Designing a minibinder against an MPN domain protein

This site posed the problem of covering greasy side chains set among charged ones. The target, an MPN domain-containing protein from Parcubacteria group bacterium 21-54-25, presented a mostly helical surface where leucines and isoleucines lay beside arginines, lysine and aspartates. All structures and binding outcomes here were computed, not measured.

Target sequence: MSEKREVFRRVETDGPCTAIRELTPDEVIGEAKRIIKARFRRGRRIAQPRDAEDYLILTLGDREQEVFSCLYLDQRHRVISCDLMAFGTLAEARVYPREIVKRAILYNASSIIFAHNHPSGVAEPSKDDEALTRRLSDALRLIDVRVLDHFVVGGGETVTFAERGLL

Starting binder: QTYVELIIALLEEAIGSDLSYAQFRRFALFILFDYFDDDDEEENEEAFDEFLDFLLDHEEYFEELFNELYYQ

Predicted structure:
């Protein structure tokens, strides 16, 4: 059943959401996630990788295992899809270039942003992260899909490959 | 070699179309996913990984071949 928690109603342009009833902390967090995902919906323009930061922190930041995700963008830099591609440590998780490339073709993506989290809370890129990013970039170059950045999410913080000169 | 023959066959199918090389490349890779589509996902990824290395090693050759055959 999908009719569930009408936790908030959006007041028109000038107001915050109005709570229907008293909310638990989990309900507040769930509604915040829903709002962020809605703002990051298909068609949202990403003028720079930082525009995705809040969404990625919220989606990946508190996960107990590593999750690798791909944010596919069209030629106008608008979000096509944000896909979770692999679960588990990147050293042991199987991030599959074939599937990532296949989806880039099917979506007709022009560019892509990678993201993954470190459950440790340390948002530092590893050597394995660098090798994986290089391999995926090589694969995507064959179909003219540009890797714009790779976010590492840890403990509510992010570090990107571009900021570290790793792209 | 099988990969060369496969790419040439796809190129011959594209002759007479209005495809650019970039569009051909995307189309060819899309068709090749069926070629590498086995029930074993790990084998699919290994085969694709090998094919990817082959394409990266021969990028200039295939672009030159496309230009030679398509724009003659």
């Amino acid at each position: 059943m999908s009719e569930k928690r009408e936790v908030f109603r959006r007041v028109e342009t000038d107001g915050p959401c109005t709570a229907i009833r008293e909310l638990t902390p989990d309900e507040v967090i769930g509604e915040a996630k829903r709002i962020i995902k809605a703002r990051f919906r298909r068609g949202r323009r990403i003028a720079q990788p930082r525009d995705a930061e809040d969404y990625l922190i919220l989606t990946l930041g508190d996960r107990e295992q590593e999750v690798f995700s791909c944010l596919y963008l069209d030629q106008r830099h608008r979000v096509i899809s944000c896909d979770l591609m692999a679960f588990g440590t990147l050293a042991e998780a199987r991030v599959y270039p074939r599937e990532i490339v296949k989806r880039a073709i099917l979506y007709n993506a022009s560019s892509i942003i990678f993201a993954h989290n470190h459950p440790s809370g340390v948002a530092e890129p590893s050597k394995d992260d660098e090798a994986l990013t290089r391999r995926l970039s090589d694969a995507l170059r064959l179909i003219d899909v540009r890797v714009l950045d790779h976010f590492v999410v840890g403990g509510g913080e992010t570090v990107t490959f571009a900021e570290r000169g790793l792209l | 070699q099988t990969y060369v023959e496969l790419i040439i066959a796809l190129l011959e199918e594209a002759i007479g179309s209005d495809l650019s090389y970039a569009q051909f490349r995307r189309f060819a890779l899309f068709i090749l996913f069926d070629y590498f589509d086995d029930d074993d996902e790990e084998e699919n990824e290994e085969a694709f990984d090998e094919f990817l290395d082959f394409l990266l090693d021969h990028e200039e050759y295939f672009e030159e071949l496309f230009n030679e055959l398509y724009y003659q």

The 72-residue binder met the target through its second and third helices. Every mutation below was in the binder, and residues numbered above 90 belong to the target. Each candidate was compared with the parent sequence, meaning the best design up to that point.

The first candidate combined Leu29His and Phe48Ile. Leu29, in helix 2, had grazed target Ile105 and Ile143, while Phe48, in helix 3, had rested on Pro97, Arg98 and Val101. With these mutations, binding was predicted to weaken. No reliable pose emerged, perhaps because histidine was too polar or isoleucine too short.

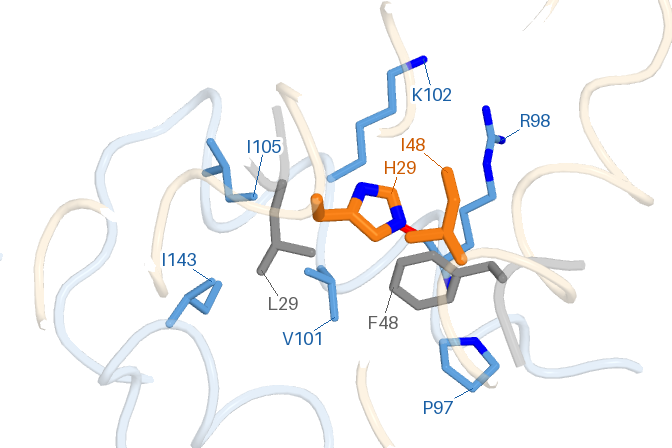
Phe48Ile and Leu29His overlaid on the parent's pose near Pro97, Arg98, Val101, Ile105 and Ile143, with old side chains gray, new ones orange and target residues blue. Here and below, any dashes link polar atoms that lie close in one sampled model; the discussion ignores those that don't recur across predictions.

Arg26Lys and Phe27Tyr were neighbors in helix 2. Arg26 had hydrogen-bonded to the target backbone at Ala104, Ala109 and Ile143 and leaned on Ile143; Phe27 had no lasting contact. With both made, the binder was expected to bind better, and this became the parent sequence. Lys26 hydrogen-bonded to Asn108, Tyr27 stayed off the target, and binder Glu42 gained packing against Arg94. Lysine may have fitted more easily, but neither mutation was tested alone.

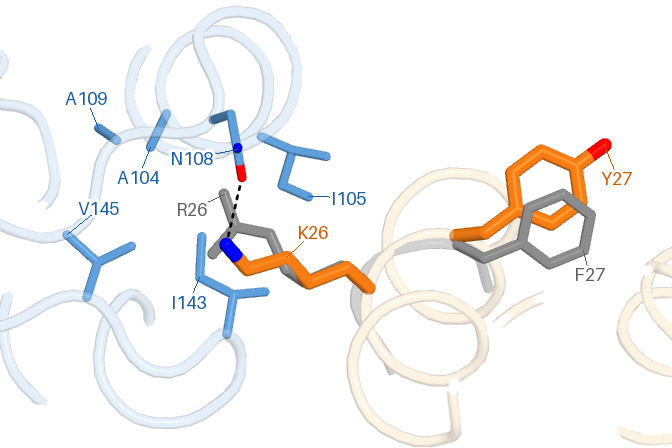
Arg26Lys and Phe27Tyr, with target Ala104, Ile105, Asn108, Ala109 and Ile143.

Ala9Met in helix 1, Ala22Ile in helix 2 and Asp38Val in a loop replaced residues with no steady hold on the target. This variant was the stronger predicted binder, and all three were carried forward. The new side chains made no steady contacts either, though binder Glu41 settled against Tyr96 and Glu42 lost its packing on Arg94. The contacts did not explain the gain.

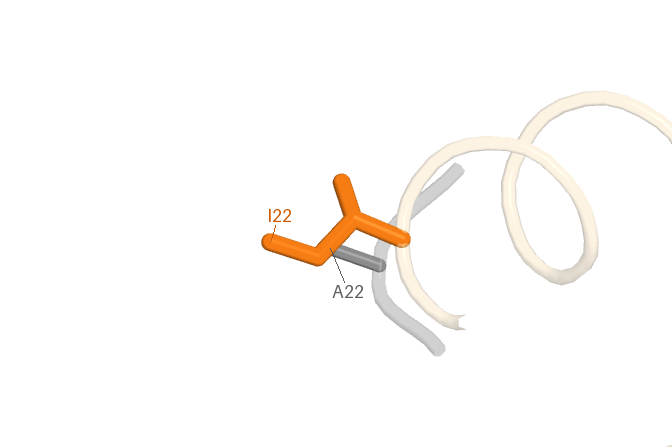
Ala22Ile, with no target residue near enough to be drawn.

Next came Arg25Met, Asp37Lys and Asp53Leu. Arg25 in helix 2 had hydrogen-bonded to the backbone of target Leu142, while loop residue Asp37 and helix 3 residue Asp53 had formed salt bridges with Arg98 and Arg135, respectively. The modelled interaction was weakened. Met25 lay against Leu142, but Lys37 only brushed Arg98 and Leu53 lost touch. Removing acids that faced arginines was a plausible cause.

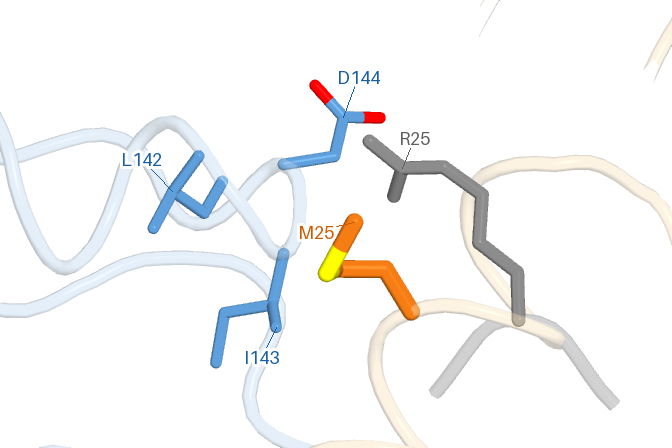
Arg25Met, with target Leu142, Ile143 and Asp144.

Glu41Asp and Glu59Tyr altered opposite ends of helix 3, where Glu41 had touched target Tyr96, and Glu59 had paired with Arg141 and lain against Leu142. Carrying both, the binder was predicted to be weaker than the parent sequence. The pose shifted, Asp41 let go, and Tyr59 kept only the Leu142 contact. Aspartate's shorter reach or tyrosine's lack of charge could have been responsible.

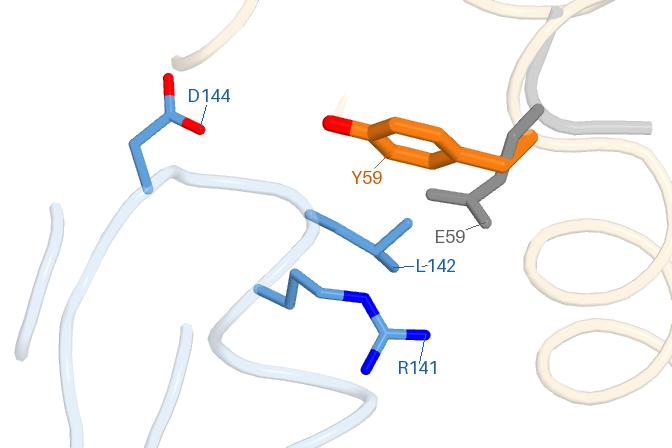
Glu59Tyr, with target Arg141, Leu142 and Asp144.

Lys26Met and Phe33Thr replaced the lysine bonded to target Asn108 and a helix 2 residue that covered Val101 and made a backbone hydrogen bond to Arg98. With these introduced, predicted binding weakened greatly, and no dependable pose was found. Methionine could not donate lysine's hydrogen bond, and threonine probably left hydrophobic surface uncovered.

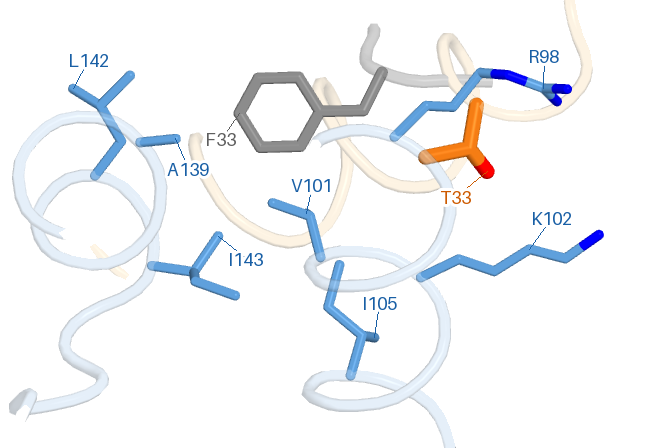
Phe33Thr, with target Arg98, Val101, Lys102 and Ile105.

Glu45Gln and Leu52Gln both lay in helix 3. Glu45 had pressed against target Tyr96 and Arg98 and hydrogen-bonded to the Arg98 backbone; Leu52 had sat on Arg135 and Ala139. With both made, the binder was expected to bind far worse. Its placement was uncertain. Glutamine removed a charge at one position and added polarity at the other, and either might have hurt.

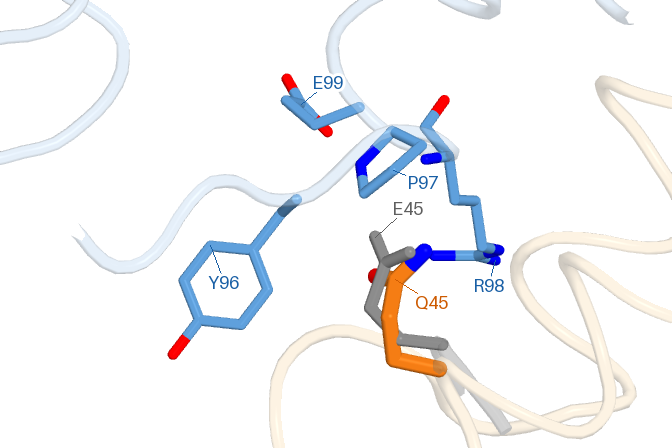
Glu45Gln overlaid on the parent's pose, with target Tyr96, Pro97, Arg98 and Glu99.

Asp37Glu and Glu42Lys changed the binder's salt-bridge partners for target Arg98 and, from helix 3, Arg94. This variant was the weaker predicted binder. Glu37 reached both Arg98 and Lys102, but Lys42 held nothing, and binder Asp34 lost its bridge to Arg98. Putting a positive charge opposite Arg94 may have outweighed the new pairing.

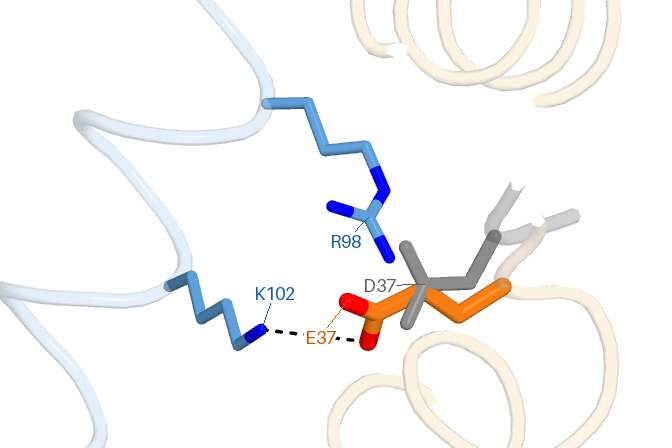
Asp37Glu, with target Arg98 and Lys102.

Leu56Val and Glu59Gly affected the far end of helix 3, where Leu56 had contacted target Asp138 and Leu142, and Glu59 had engaged Arg141 and Leu142. The computed interaction was greatly weakened, with no trustworthy pose. Both replacements were smaller and poorer helix formers, which probably loosened the cover over Leu142.

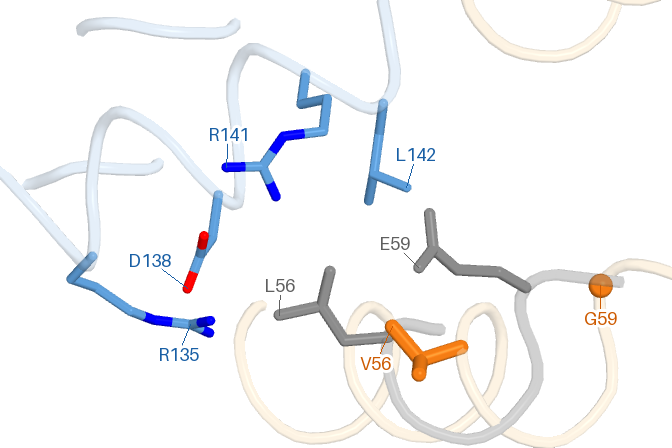
Leu56Val and Glu59Gly, with target Arg135, Asp138, Arg141 and Leu142.

Glu42Val, Glu45Ala and Leu52Phe replaced the residues contacting target Arg94, Tyr96 and Arg98, and Arg135 and Ala139, in that order. Carrying them, the binder was predicted to be much weaker than the parent sequence. It could not be placed reliably. Losing acids beside a basic surface and crowding Ala139 with a ring were both possible reasons.

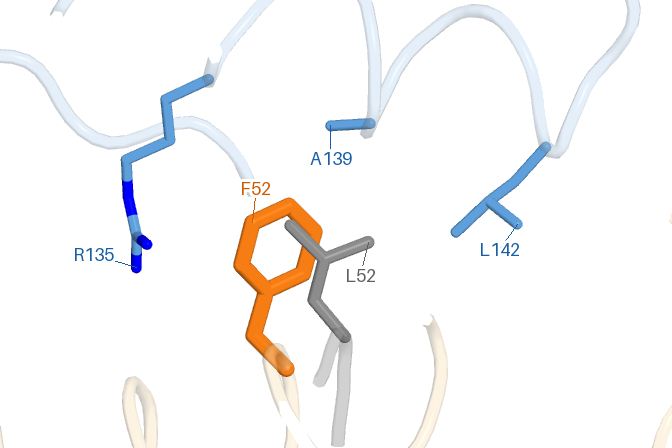
Leu52Phe, with target Arg135, Ala139 and Leu142.

Asn44Pro and Asp53Ala changed helix 3 residues that had leaned on target Arg98 and paired with Arg135, respectively. With these introduced, binding was expected to fall sharply. No convincing complex resulted. Proline may have distorted the helix, while alanine could not form the salt bridge.

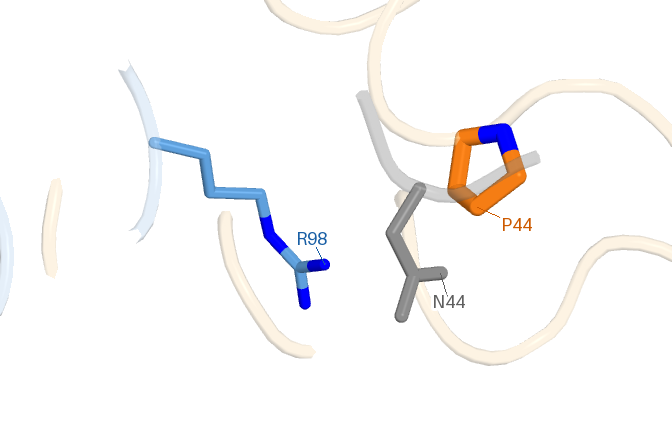
Asn44Pro, with target Arg98.

Asp34Trp came with Leu52Trp. Asp34, in helix 2, had bridged to target Arg98 and Lys102 and touched the latter, and Leu52 had occupied the spot by Arg135 and Ala139. With both made, the binder was predicted to bind far worse. The pose was unresolved, but tryptophan gave up the charge at 34 and was possibly too bulky at 52.

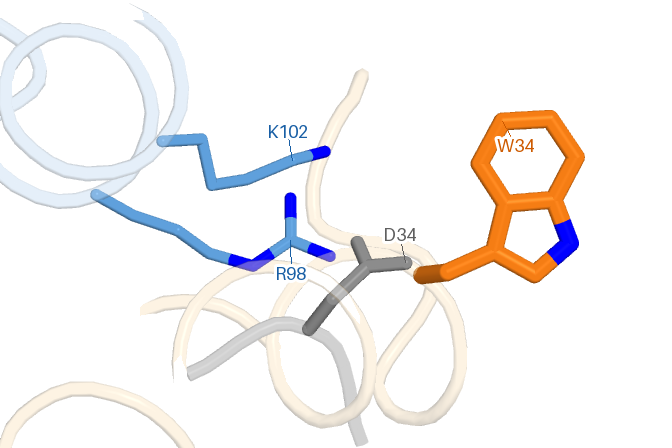
Asp34Trp overlaid on the parent's pose, with target Arg98 and Lys102.

Leu52Trp was also paired with Asp53Tyr, changing adjacent residues that had both contacted target Arg135, one by packing and one by charge. This variant was a much weaker predicted binder, again lacking a credible pose. Glutamine, phenylalanine and tryptophan at 52 had all accompanied large losses, suggesting a snug nonpolar fit for leucine, although other mutations were always present.

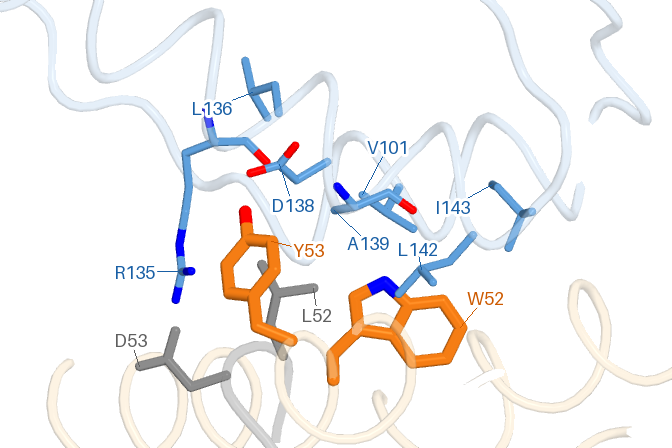
Leu52Trp and Asp53Tyr overlaid on the parent's pose, with target Arg135, Leu136, Asp138, Ala139 and Leu142.

Lys26Phe, Leu29Arg and Glu59Pro replaced the partner of target Asn108, a leucine then resting on Leu142 and Ile143, and the partner of Arg141. The modelled interaction was severely weakened, and no firm pose remained. Arginine probably suited the greasy patch poorly, and proline could have disrupted helix 3.

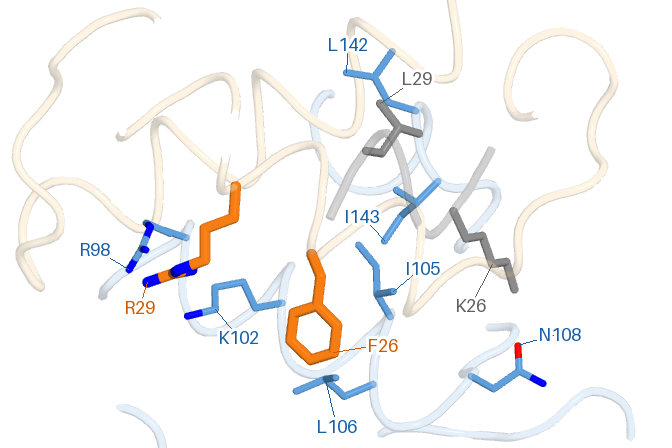
Lys26Phe and Leu29Arg overlaid on the parent's pose, with target Ile105, Leu106, Asn108, Leu142 and Ile143.

Phe33Trp and Glu45Asn changed two residues that hydrogen-bonded with target Arg98, the first also covering Val101 and the second Tyr96. Carrying both, the binder was expected to be far weaker than the parent sequence. Trp33 bonded to Arg98 and lay on it and Lys102, but left Val101, while Asn45 retained only Tyr96. Binder Asp34 also lost its bridge to Arg98. The Val101 contact and glutamate's reach and charge may have mattered more than the added bonding.

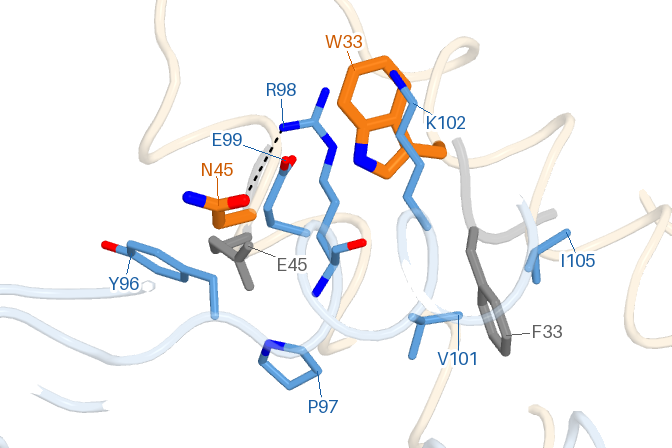
Phe33Trp and Glu45Asn, with target Tyr96, Pro97, Arg98, Val101 and Lys102.

Phe30Ile, Glu45Asp and Leu55Lys came together. Phe30 in helix 2 had covered target Lys102, Ile105 and Leu106, Glu45 had held Tyr96 and Arg98, and Leu55 in helix 3 had touched Leu142. With these introduced, predicted binding dropped steeply, leaving no reliable pose. Shorter side chains at 30 and 45, or a charge against Leu142, could each have contributed.

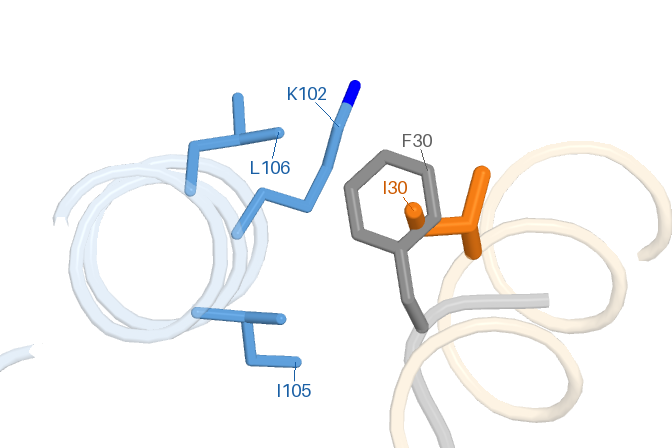
Phe30Ile overlaid on the parent's pose, with target Lys102, Ile105 and Leu106.

Arg25Leu, Asp49Leu and Leu56Lys replaced the hydrogen-bond donor to target Leu142, a helix 3 acid bonded to Arg135, and the leucine on Asp138 and Leu142. With all three made, the binder was predicted to bind worse. Leu25 only skimmed Leu142, Leu49 had no lasting partner, and Lys56 kept just Leu142. The lost Arg135 salt bridge was one likely cost.

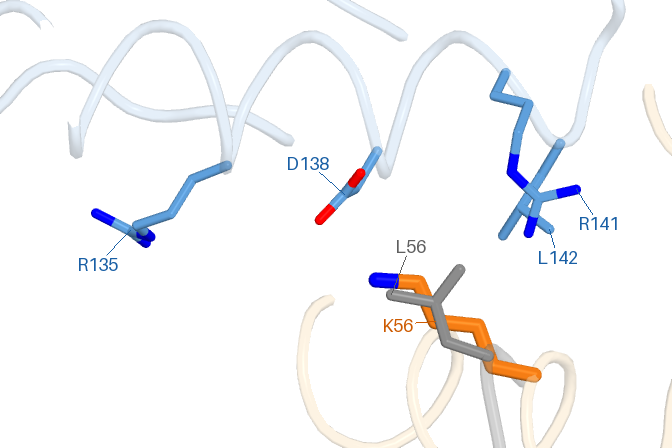
Leu56Lys, with target Arg135, Asp138, Arg141 and Leu142.

Arg25Leu was then combined with Glu41Pro, at positions that had contacted the backbone of target Leu142 and Tyr96, respectively. This variant was by far the stronger predicted binder and became the parent sequence. Leu25 nestled against Leu142 and Ile143, and Pro41 stayed on Tyr96. Binder Ile22 and Lys26 gained contact with Ile143, while Leu29 lost it and Asp34 lost its bridge to Arg98. Leucine plausibly suited the hydrophobic patch, and proline may have steadied the start of helix 3. Since Leu25 had also appeared in a weaker predicted binder, it could not take the credit alone.

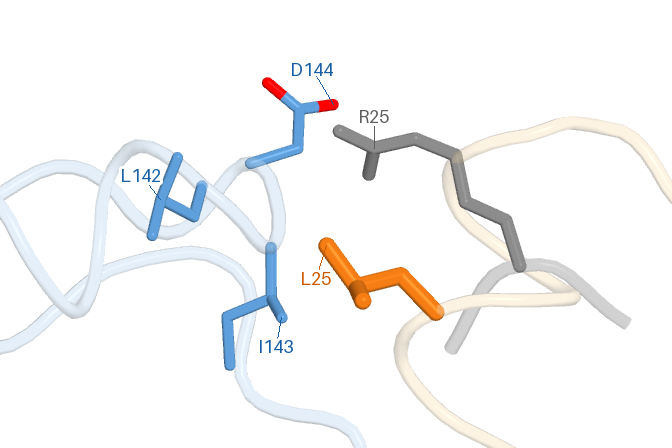
Arg25Leu, with target Leu142, Ile143 and Asp144.

Leu19Ile and Asn44Ala changed a loop residue with no steady target contact and the asparagine lying against target Arg98. The computed interaction was greatly weakened. Ile19 remained off the target and Ala44 still touched Arg98, but binder Leu25 lost Leu142 and Phe36 lost its backbone hydrogen bond to Arg98. A subtle shift in the fold was possible, though the contacts did not clearly account for so large a drop.

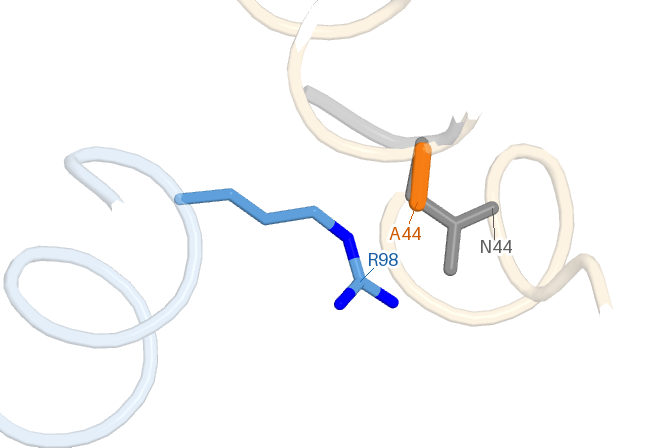
Asn44Ala, with target Arg98.

The best design overall carried Ala9Met, Ala22Ile, Arg25Leu, Arg26Lys, Phe27Tyr, Asp38Val and Glu41Pro. It was predicted to bind far better than the starting binder, and its modelled interface was well defined.

Final binder: QTYVELIIMLLEEAIGSDLSYIQFLKYALFILFDYFDVDDPEENEEAFDEFLDFLLDHEEYFEELFNELYYQ

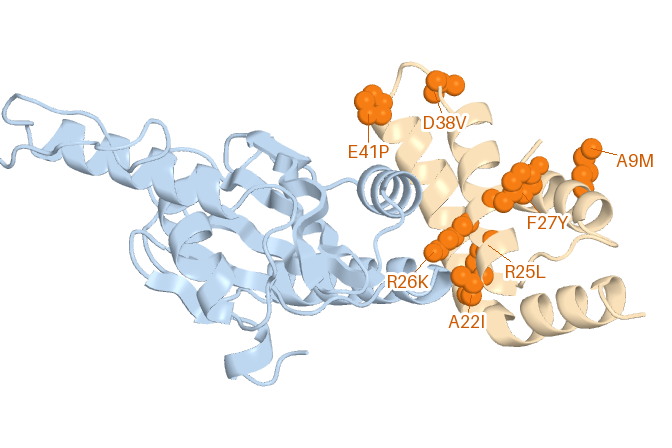
The final complex, with the target pale blue, the binder pale orange and side chains that differ from the start as orange spheres.

The predictions favored a hydrophobic center edged with acids, though mutations always came in groups, so individual preferences remained inferences. On the binder, that meant aliphatic side chains at 22, 25, 29, 52, 55 and 56 to cover target Ile105, Ala139, Leu142 and Ile143, with Lys26 also lying on Ile105 and Ile143. Phenylalanines at 30, 33 and 48 covered the stretch from Pro97 to Leu106. Around Tyr96 and Arg98, the favored set was Pro41, Asn44 and Glu45, and every candidate that replaced Glu45 fared far worse. The target's arginines were best met by acids: Glu42 for Arg94, Asp49 and Asp53 for Arg135, and Glu59 for Arg141. The predictions argued against removing or reversing those charges, changing the size of the phenylalanines, putting polar or aromatic residues at 52, and placing proline or glycine further along helix 3.